Engineer: The target is a transcriptional regulator from Actinomycetes: MSDYENVCLIRGDQGRAIRSLLDRIADKWTLLVIATLDDQRLRFTELQRRIPGVSQRMLSRTLMHLGRDGLVTRTAYAEVPPRVEYELTQTAKTLLPHAIALADWAVNNIVDEEPPASG

The starting minibinder is: MSRRRRMSEEDKEHLRKLARLLKQLVELLMRIREKGGIVSEEDAEEYDRLKKEIKEEWRRLEEALSQ

In silico complex, binder last:
Amino acid sequence: MSDYENVCLIRGDQGRAIRSLLDRIADKWTLLVIATLDDQRLRFTELQRRIPGVSQRMLSRTLMHLGRDGLVTRTAYAEVPPRVEYELTQTAKTLLPHAIALADWAVNNIVDEEPPASG
Amino acid sequence: MSRRRRMSEEDKEHLRKLARLLKQLVELLMRIREKGGIVSEEDAEEYDRLKKEIKEEWRRLEEALSQ
Repeated sequence: MSDYENVCLIRGDQGRAIRSLLDRIADKWTLLVIATLDDQRLRFTELQRRIPGVSQRMLSRTLMHLGRDGLVTRTAYAEVPPRVEYELTQTAKTLLPHAIALADWAVNNIVDEEPPASG
Repeated sequence: MSRRRRMSEEDKEHLRKLARLLKQLVELLMRIREKGGIVSEEDAEEYDRLKKEIKEEWRRLEEALSQ
């Protein structure tokens, strides 16, 4: 069995996808915020109340990162005081289905071929 | 004394475990979405546990392969 076969599985498209997912969960709150927002538009305090243990500082940081990555849209309404709401972009809404597909692919494709073959 | 690292059956089992953990993580997040985006204390604890286990399994695989 070749070490390089297993390295290719981890360093190929599958490994890049897994690493991308791991990078996204490096911030504890990123995937929870994505799951919490779903198809909704929520104010900051509504979002914070839905996620136990997240501080204002950490939620603000998470939303900023998501905004820079194009995963969250922040909309400010001209009111007094201003109303600000957050929602997922279309890209972010597809993230969890793609993550499921990736996990299913990984479970179904972690099989080494038998080394001996007639032929 | 030093030998080139090869993936053992144990290393392959860690890779399978990583795949299962990632599936469990995504299923948890989908259940949160189904509940209207409500994260319970139990959900938050499960998320933290899965995240830790995923990082550990990935670390072990990277060490085994990167040398």

Analyst: Every structure and binding outcome here is computed rather than measured.

Engineer: Is the V26L/G36T/W58L mutant predicted to bind less well than the starting design?

Analyst: No, about as well, so the start remains the incumbent. Binder positions 26 and 36 keep their contacts. Leu58 gives up the tryptophan's packing against target Ile10, Ile18, Arg19 and Leu22, while binder Lys51 gains a hydrogen bond to the target's Asp27 backbone. The tie could hide opposing effects.

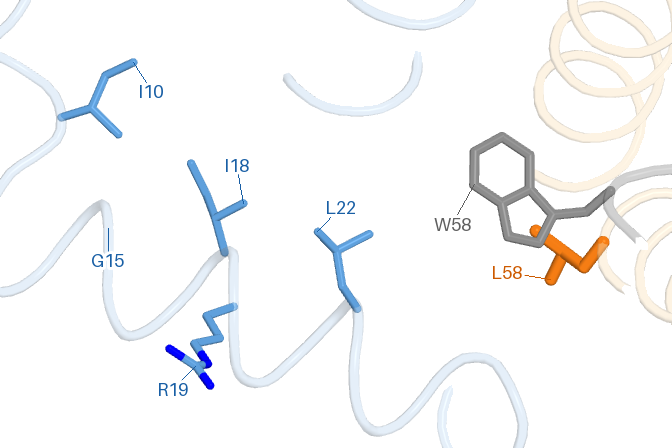
W58L near target Ile10, Ile18, Arg19 and Leu22, with the old side chain gray, the new one orange and target residues blue. Each close-up shows one of several predicted models, with close polar atoms joined by dashes; a bond that most other predictions lack is treated as absent in the text.

Engineer: Tell me whether L25Y affects binding.

Analyst: It seems to: predicted binding weakens. Leu25, in the binder's first helix, rests against target Ile25. Tyrosine may be too bulky or polar there, but the mutant has no reliable modelled pose to confirm that.

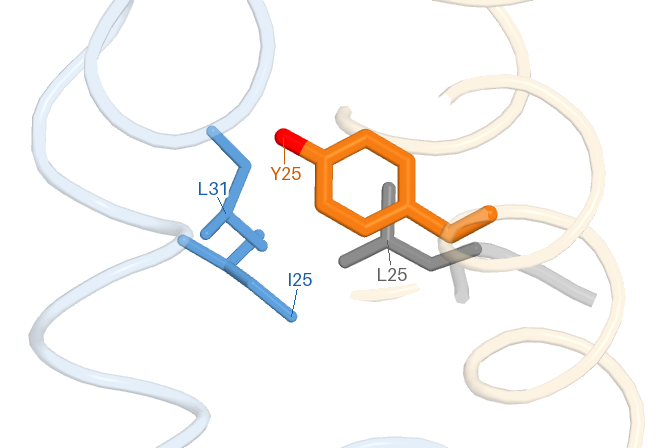
L25Y beside target Ile25 and Leu31.

Engineer: Which direction does affinity move with R33A?

Analyst: Downward, in the prediction. Arg33, in the binder's first helix, forms a salt bridge with target Asp38 and lies against Ala35 and Leu96. The mutant's placement is uncertain, but alanine presumably lacks the charge and reach for that job.

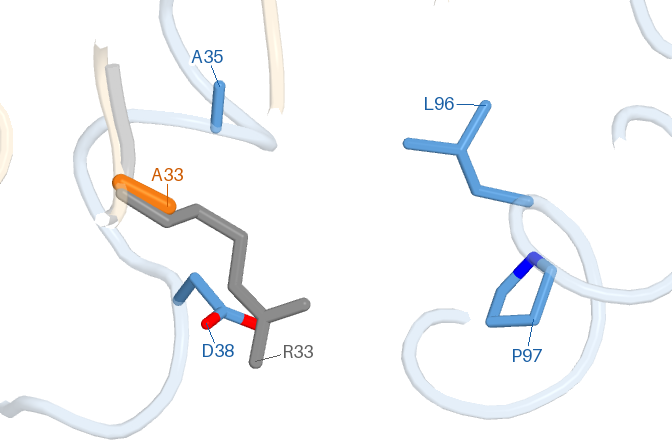
R33A with target Ala35, Asp38 and Leu96.

Engineer: Is binding diminished in the K12R/L15A/A44M mutant?

Analyst: No, predicted binding is greatly enhanced, and this becomes the incumbent. In the binder's second helix, Ala44 has no steady contact, whereas Met44 reaches target Trp29, Leu32 and Pro52. In its first helix, Arg12 only grazes the target and Ala15 still meets target Ile110. Covering a hydrophobic patch with methionine is a plausible explanation, though none of these edits is tested alone.

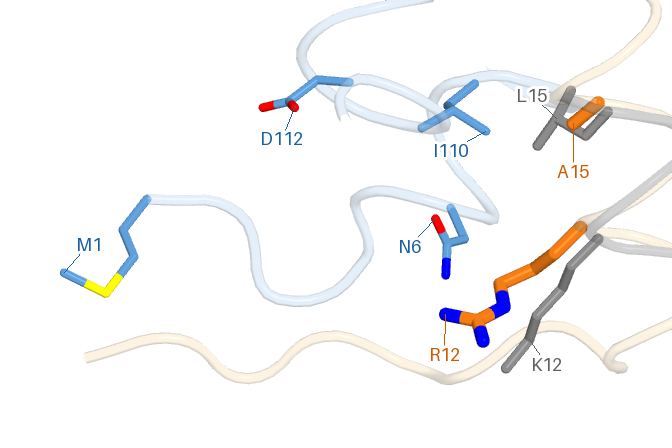
K12R/L15A near target Met1, Asn6, Ile110 and Asp112.

Engineer: Good or bad for binding: Y47L?

Analyst: Bad, by the prediction. Tyr47, in the binder's second helix, touches target Lys28 and Leu32 and hydrogen-bonds to the Lys28 backbone. Leucine keeps both neighbours without the bond, and binder Lys51 loses hold of target Ile25. A branched side chain may fit this surface less well than a flat ring.

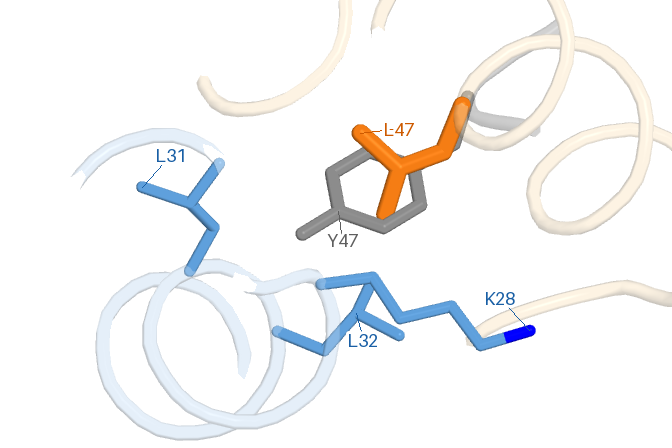
Y47L with target Lys28, Leu31 and Leu32.

Engineer: Does the D48A mutant bind less well than the incumbent?

Analyst: Yes, it is predicted to. Binder Asp48 forms a salt bridge with target Lys28, while alanine makes no lasting contact. A new bridge between binder Arg16 and target Asp112 apparently doesn't compensate.

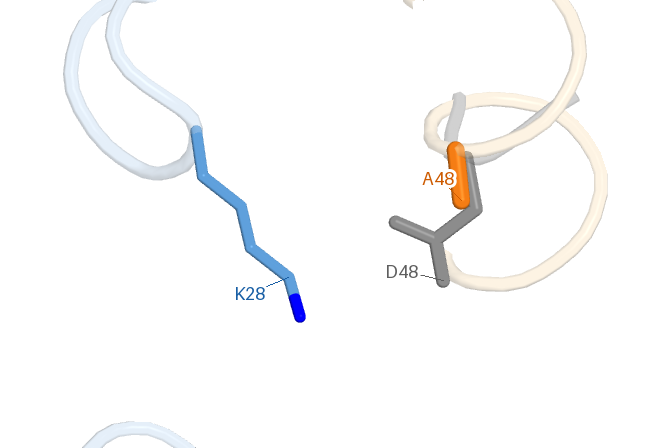
D48A beside target Lys28.

Engineer: Tell me whether G37N affects binding.

Analyst: It seems to: predicted binding weakens sharply. Gly37, in the loop between the binder's helices, hydrogen-bonds through its backbone to target Thr36. Glycine allows tight turns and close approaches that asparagine may disrupt, though the mutant cannot be placed with confidence.

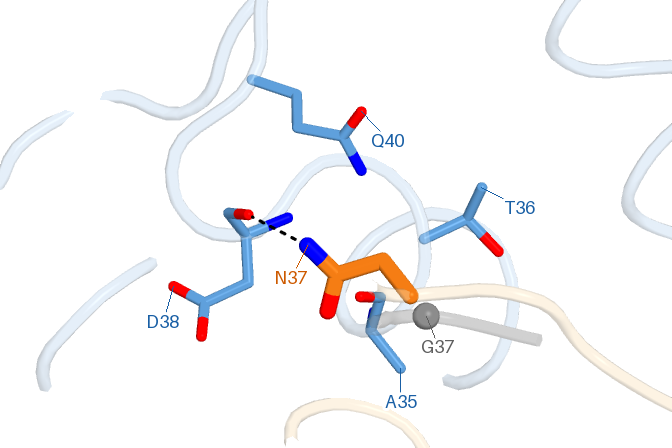
G37N near target Ala35, Thr36, Asp38 and Gln40.

Engineer: Which way does affinity move with V39L?

Analyst: Steeply downward, as modelled. This binder loop residue keeps its backbone bond to target Arg50 and its contact with Pro52, but trades Ile51 for Leu32. Binder Gly37 also loses its bond to target Thr36, suggesting that the longer side chain displaces the loop.

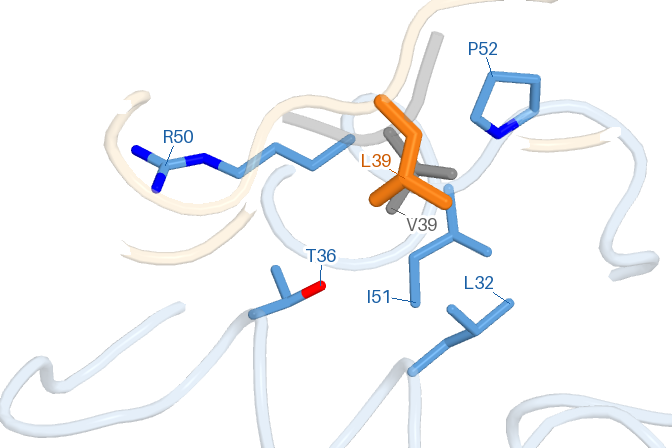
V39L among target Leu32, Thr36, Arg50, Ile51 and Pro52.

Engineer: Is binding diminished in the K51F mutant?

Analyst: No, it is predicted to improve, making this the incumbent. Lys51, in the binder's second helix, touches target Ile25 and bonds to its backbone. Phe51 lies against target Asp27 and Lys28 instead. The ring may cover their nonpolar portions without the cost of burying a charge, outweighing lost contacts elsewhere with target Leu96 and Ile18.

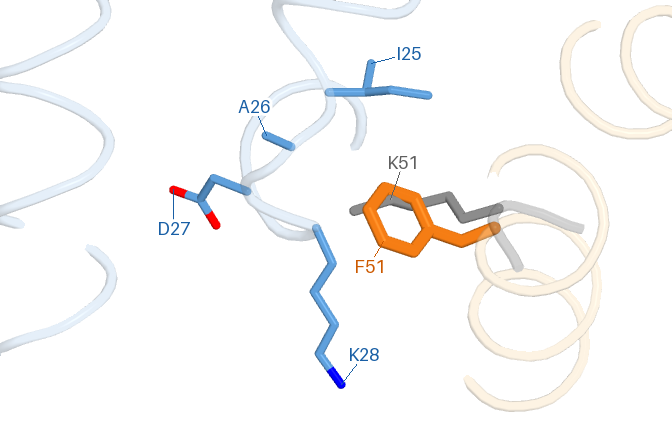
K51F with target Ile25, Ala26, Asp27 and Lys28.

Engineer: Good or bad for binding: Y47F?

Analyst: Neither, in the prediction, so the binder keeps Tyr47. Phenylalanine loses the hydrogen bond to the target's Lys28 backbone but still sits against Lys28, Leu31 and Leu32. Set beside Y47L, this suggests the ring matters more than the hydroxyl.

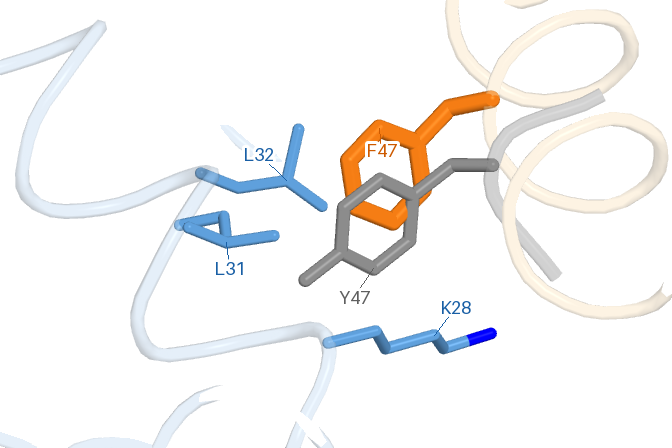
Y47F beside target Lys28, Leu31 and Leu32.

Engineer: Does the V39W mutant bind less well than the incumbent?

Analyst: Yes, less well, as computed. Tryptophan gains target Leu32 and a hydrogen bond to Thr36, but stops packing against Arg50 and Ile51, although the backbone bond to Arg50 survives. Binder Gly37 again loses its bond to target Thr36, consistent with a crowded loop.

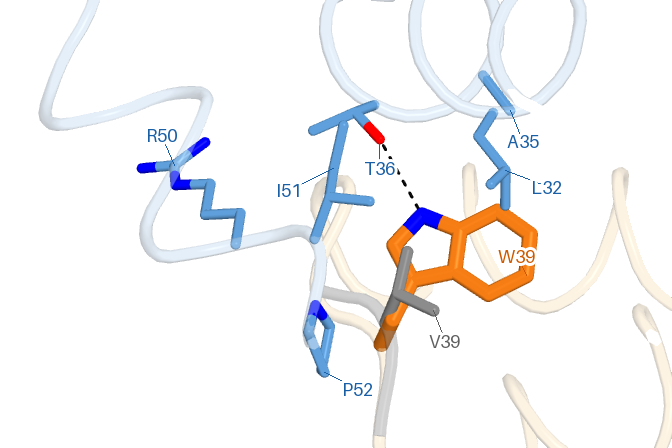
V39W among target Leu32, Thr36, Arg50, Ile51 and Pro52.

Engineer: Tell me whether V39M affects binding.

Analyst: It seems to: modelled binding weakens. Methionine touches target Leu32, Ile51 and Pro52, but the backbone bonds from binder positions 39 and 37 to target Arg50 and Thr36 both disappear. All three larger replacements seem to disturb the loop, though the contacts don't explain why leucine fares worst.

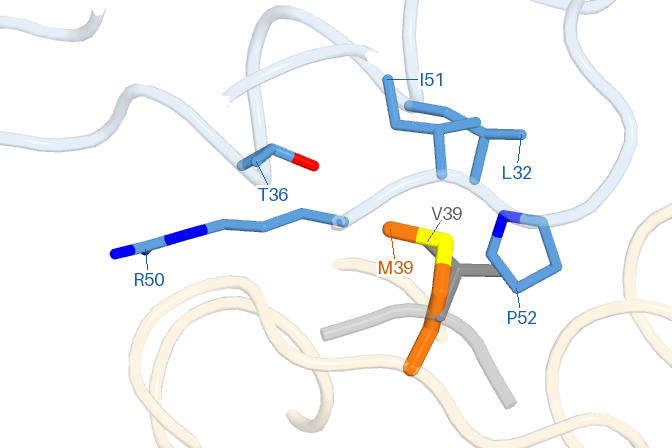
V39M with target Leu32, Thr36, Arg50, Ile51 and Pro52.

Engineer: Which direction does affinity move with A19M/S40E/F51L?

Analyst: Predicted affinity stays about level, and the incumbent stands. Binder Met19 settles against target Ile18 and Ala106, where alanine makes only glancing contact. Binder Glu40 loses serine's light touch on target Pro52, and binder Leu51 keeps target Lys28 while swapping Asp27 for Ile25. Their individual effects can't be separated.

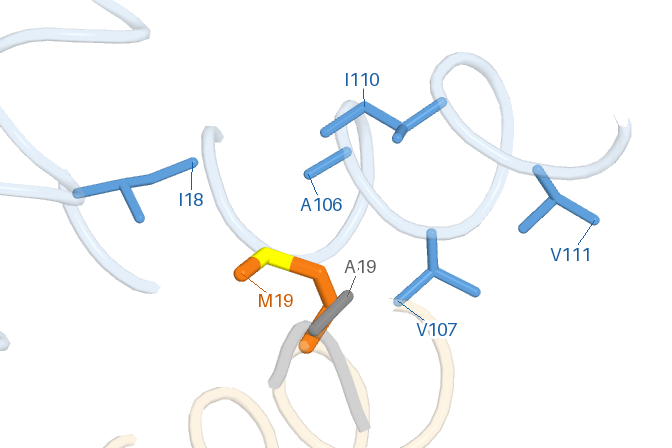
A19M near target Ile18, Ala106, Val107 and Val111.

Engineer: Is binding diminished in the Y47H mutant?

Analyst: No, predicted binding is about the same, and the incumbent stays. Histidine loses target Leu31 but preserves the contacts with Lys28 and Leu32 and the bond to the Lys28 backbone. A smaller aromatic ring appears sufficient.

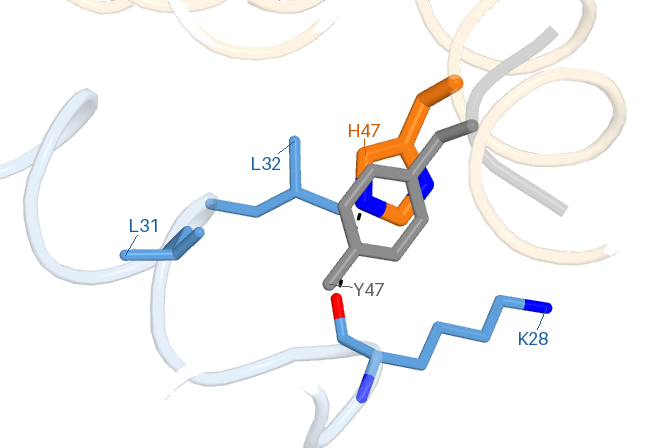
Y47H with target Lys28, Leu31 and Leu32.

Engineer: Good or bad for binding: Y47E?

Analyst: Very bad, the prediction says. Glutamate still touches target Lys28 and Leu32 but loses Leu31 and the backbone bond. Histidine and phenylalanine each tolerate one of those losses, so the likelier problem is replacing a ring with a negative charge beside the target's leucines.

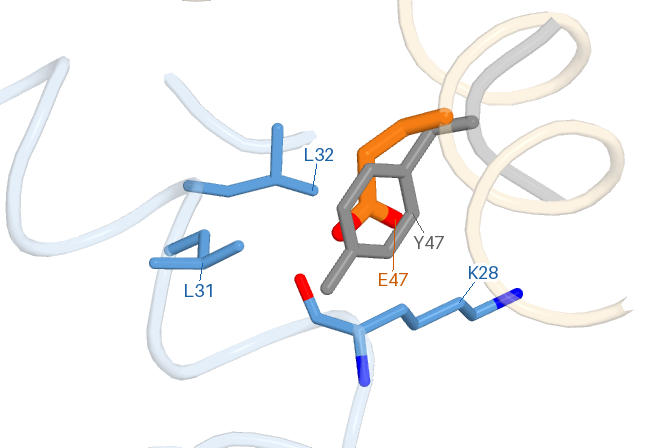
Y47E near target Lys28, Leu31 and Leu32.

Engineer: Does the V26L mutant bind less well than the incumbent?

Analyst: No, it is predicted to bind better and becomes the incumbent. This residue in the binder's first helix meets target Ala99 and Ile100 either way, so leucine may simply fill that hydrophobic space more fully. In the earlier V26L/G36T/W58L tie, the accompanying edits or the different background may mask the benefit.

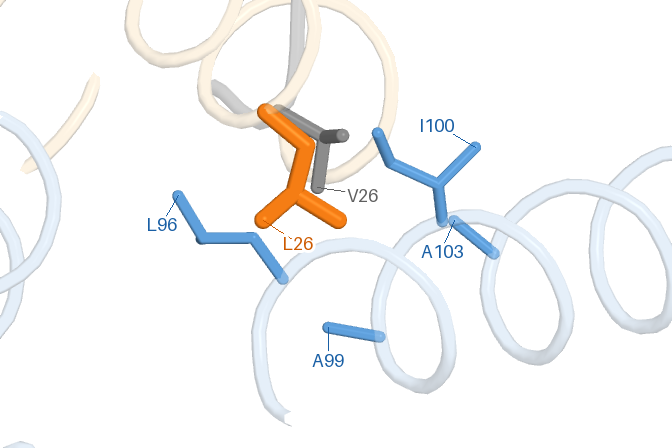
V26L facing target Leu96, Ala99, Ile100 and Ala103.

Engineer: Tell me whether M30Q/I38V/R60K affects binding.

Analyst: It doesn't appear to in the prediction, so these edits aren't kept. Before and after, binder position 30 rests on target Ile100, position 38 brushes target Arg50, and position 60 has no stable partner.

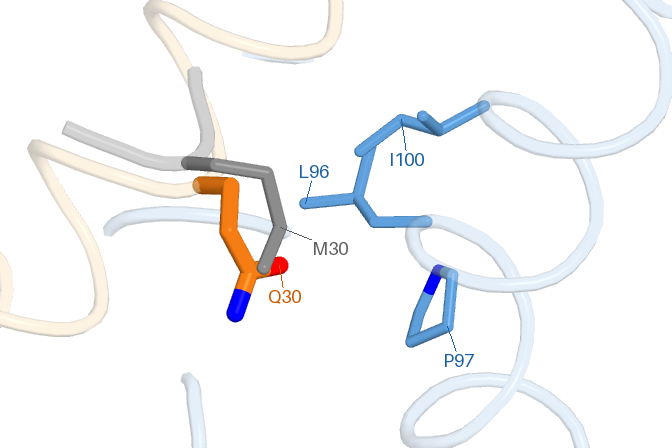
M30Q with target Leu96, Pro97 and Ile100.

Engineer: Which way does affinity move with L61Q?

Analyst: Essentially nowhere, as modelled, so the incumbent holds. Near the end of the binder's second helix, Gln61 reaches target Cys8, whereas leucine has no steady contact in the incumbent. Binder Leu22 gains target Leu22, but binder Glu62 loses its salt bridge to target Arg19. These shifts may cancel.

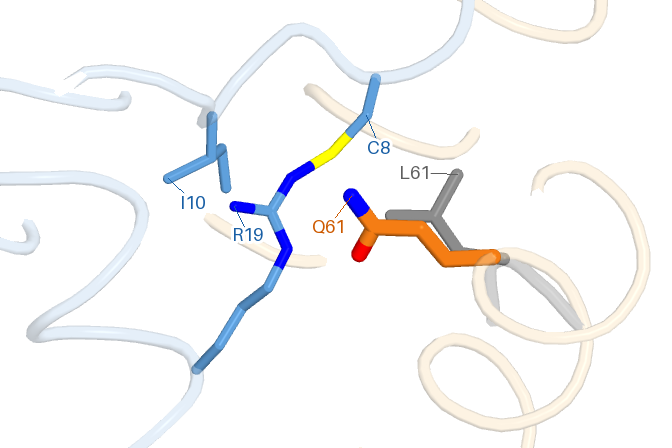
L61Q near target Cys8, Ile10 and Arg19.

Engineer: Is binding diminished in the R3K mutant?

Analyst: No, it is expected to be much the same, and the edit is left behind. Both residues are positively charged, and neither engages the target steadily from the binder's N-terminal tail.

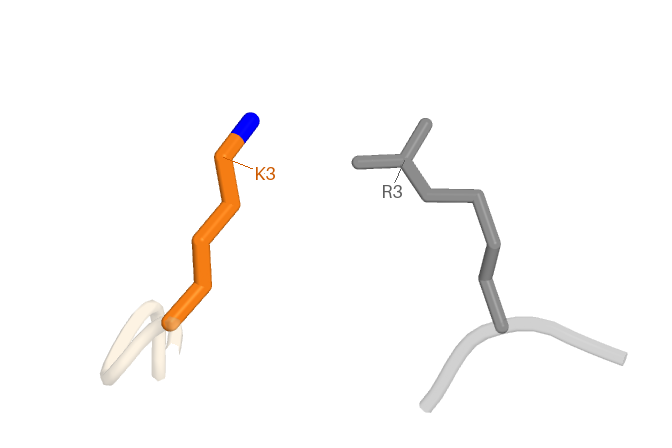
R3K, with the old binder laid onto the new pose and no target residue close enough to draw.

Engineer: Which design is best overall?

Analyst: The one carrying K12R/L15A/V26L/A44M/K51F, which has a confidently modelled interface and is predicted to bind far better than the start: MSRRRRMSEEDREHARKLARLLKQLLELLMRIREKGGIVSEEDMEEYDRLFKEIKEEWRRLEEALSQ

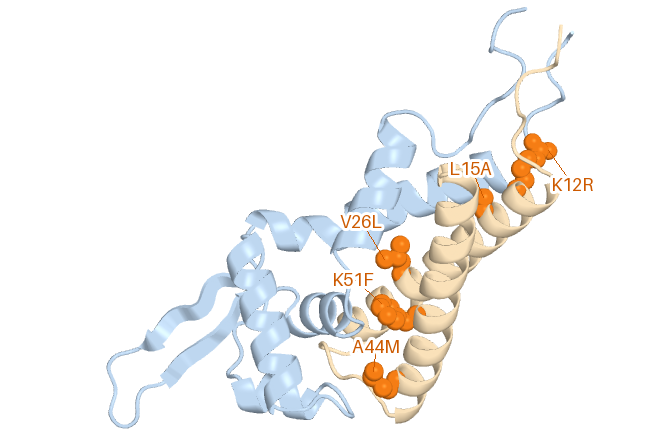
The final complex, with the target pale blue, the binder pale orange and side chains that differ from the start as orange spheres.

Engineer: What does this target want from a binder?

Analyst: The predictions favor well-fitted hydrophobic side chains on both binder helices: leucine at 26 against target Ala99 and Ile100, and phenylalanine at 51 against target Asp27 and Lys28. Methionine at 44, over target Trp29, Leu32 and Pro52, is supported only together with K12R/L15A. Binder position 47 prefers an aromatic ring, with tyrosine, phenylalanine and histidine all serving.

They also favor keeping two salt bridges, binder Arg33 to target Asp38 and binder Asp48 to target Lys28, and a compact binder loop whose Gly37 and Val39 bond through their backbones to target Thr36 and Arg50. In the binder, they argue against tyrosine at 25, alanine at 33 or 48, asparagine at 37, side chains larger than valine at 39, and leucine or especially glutamate at 47.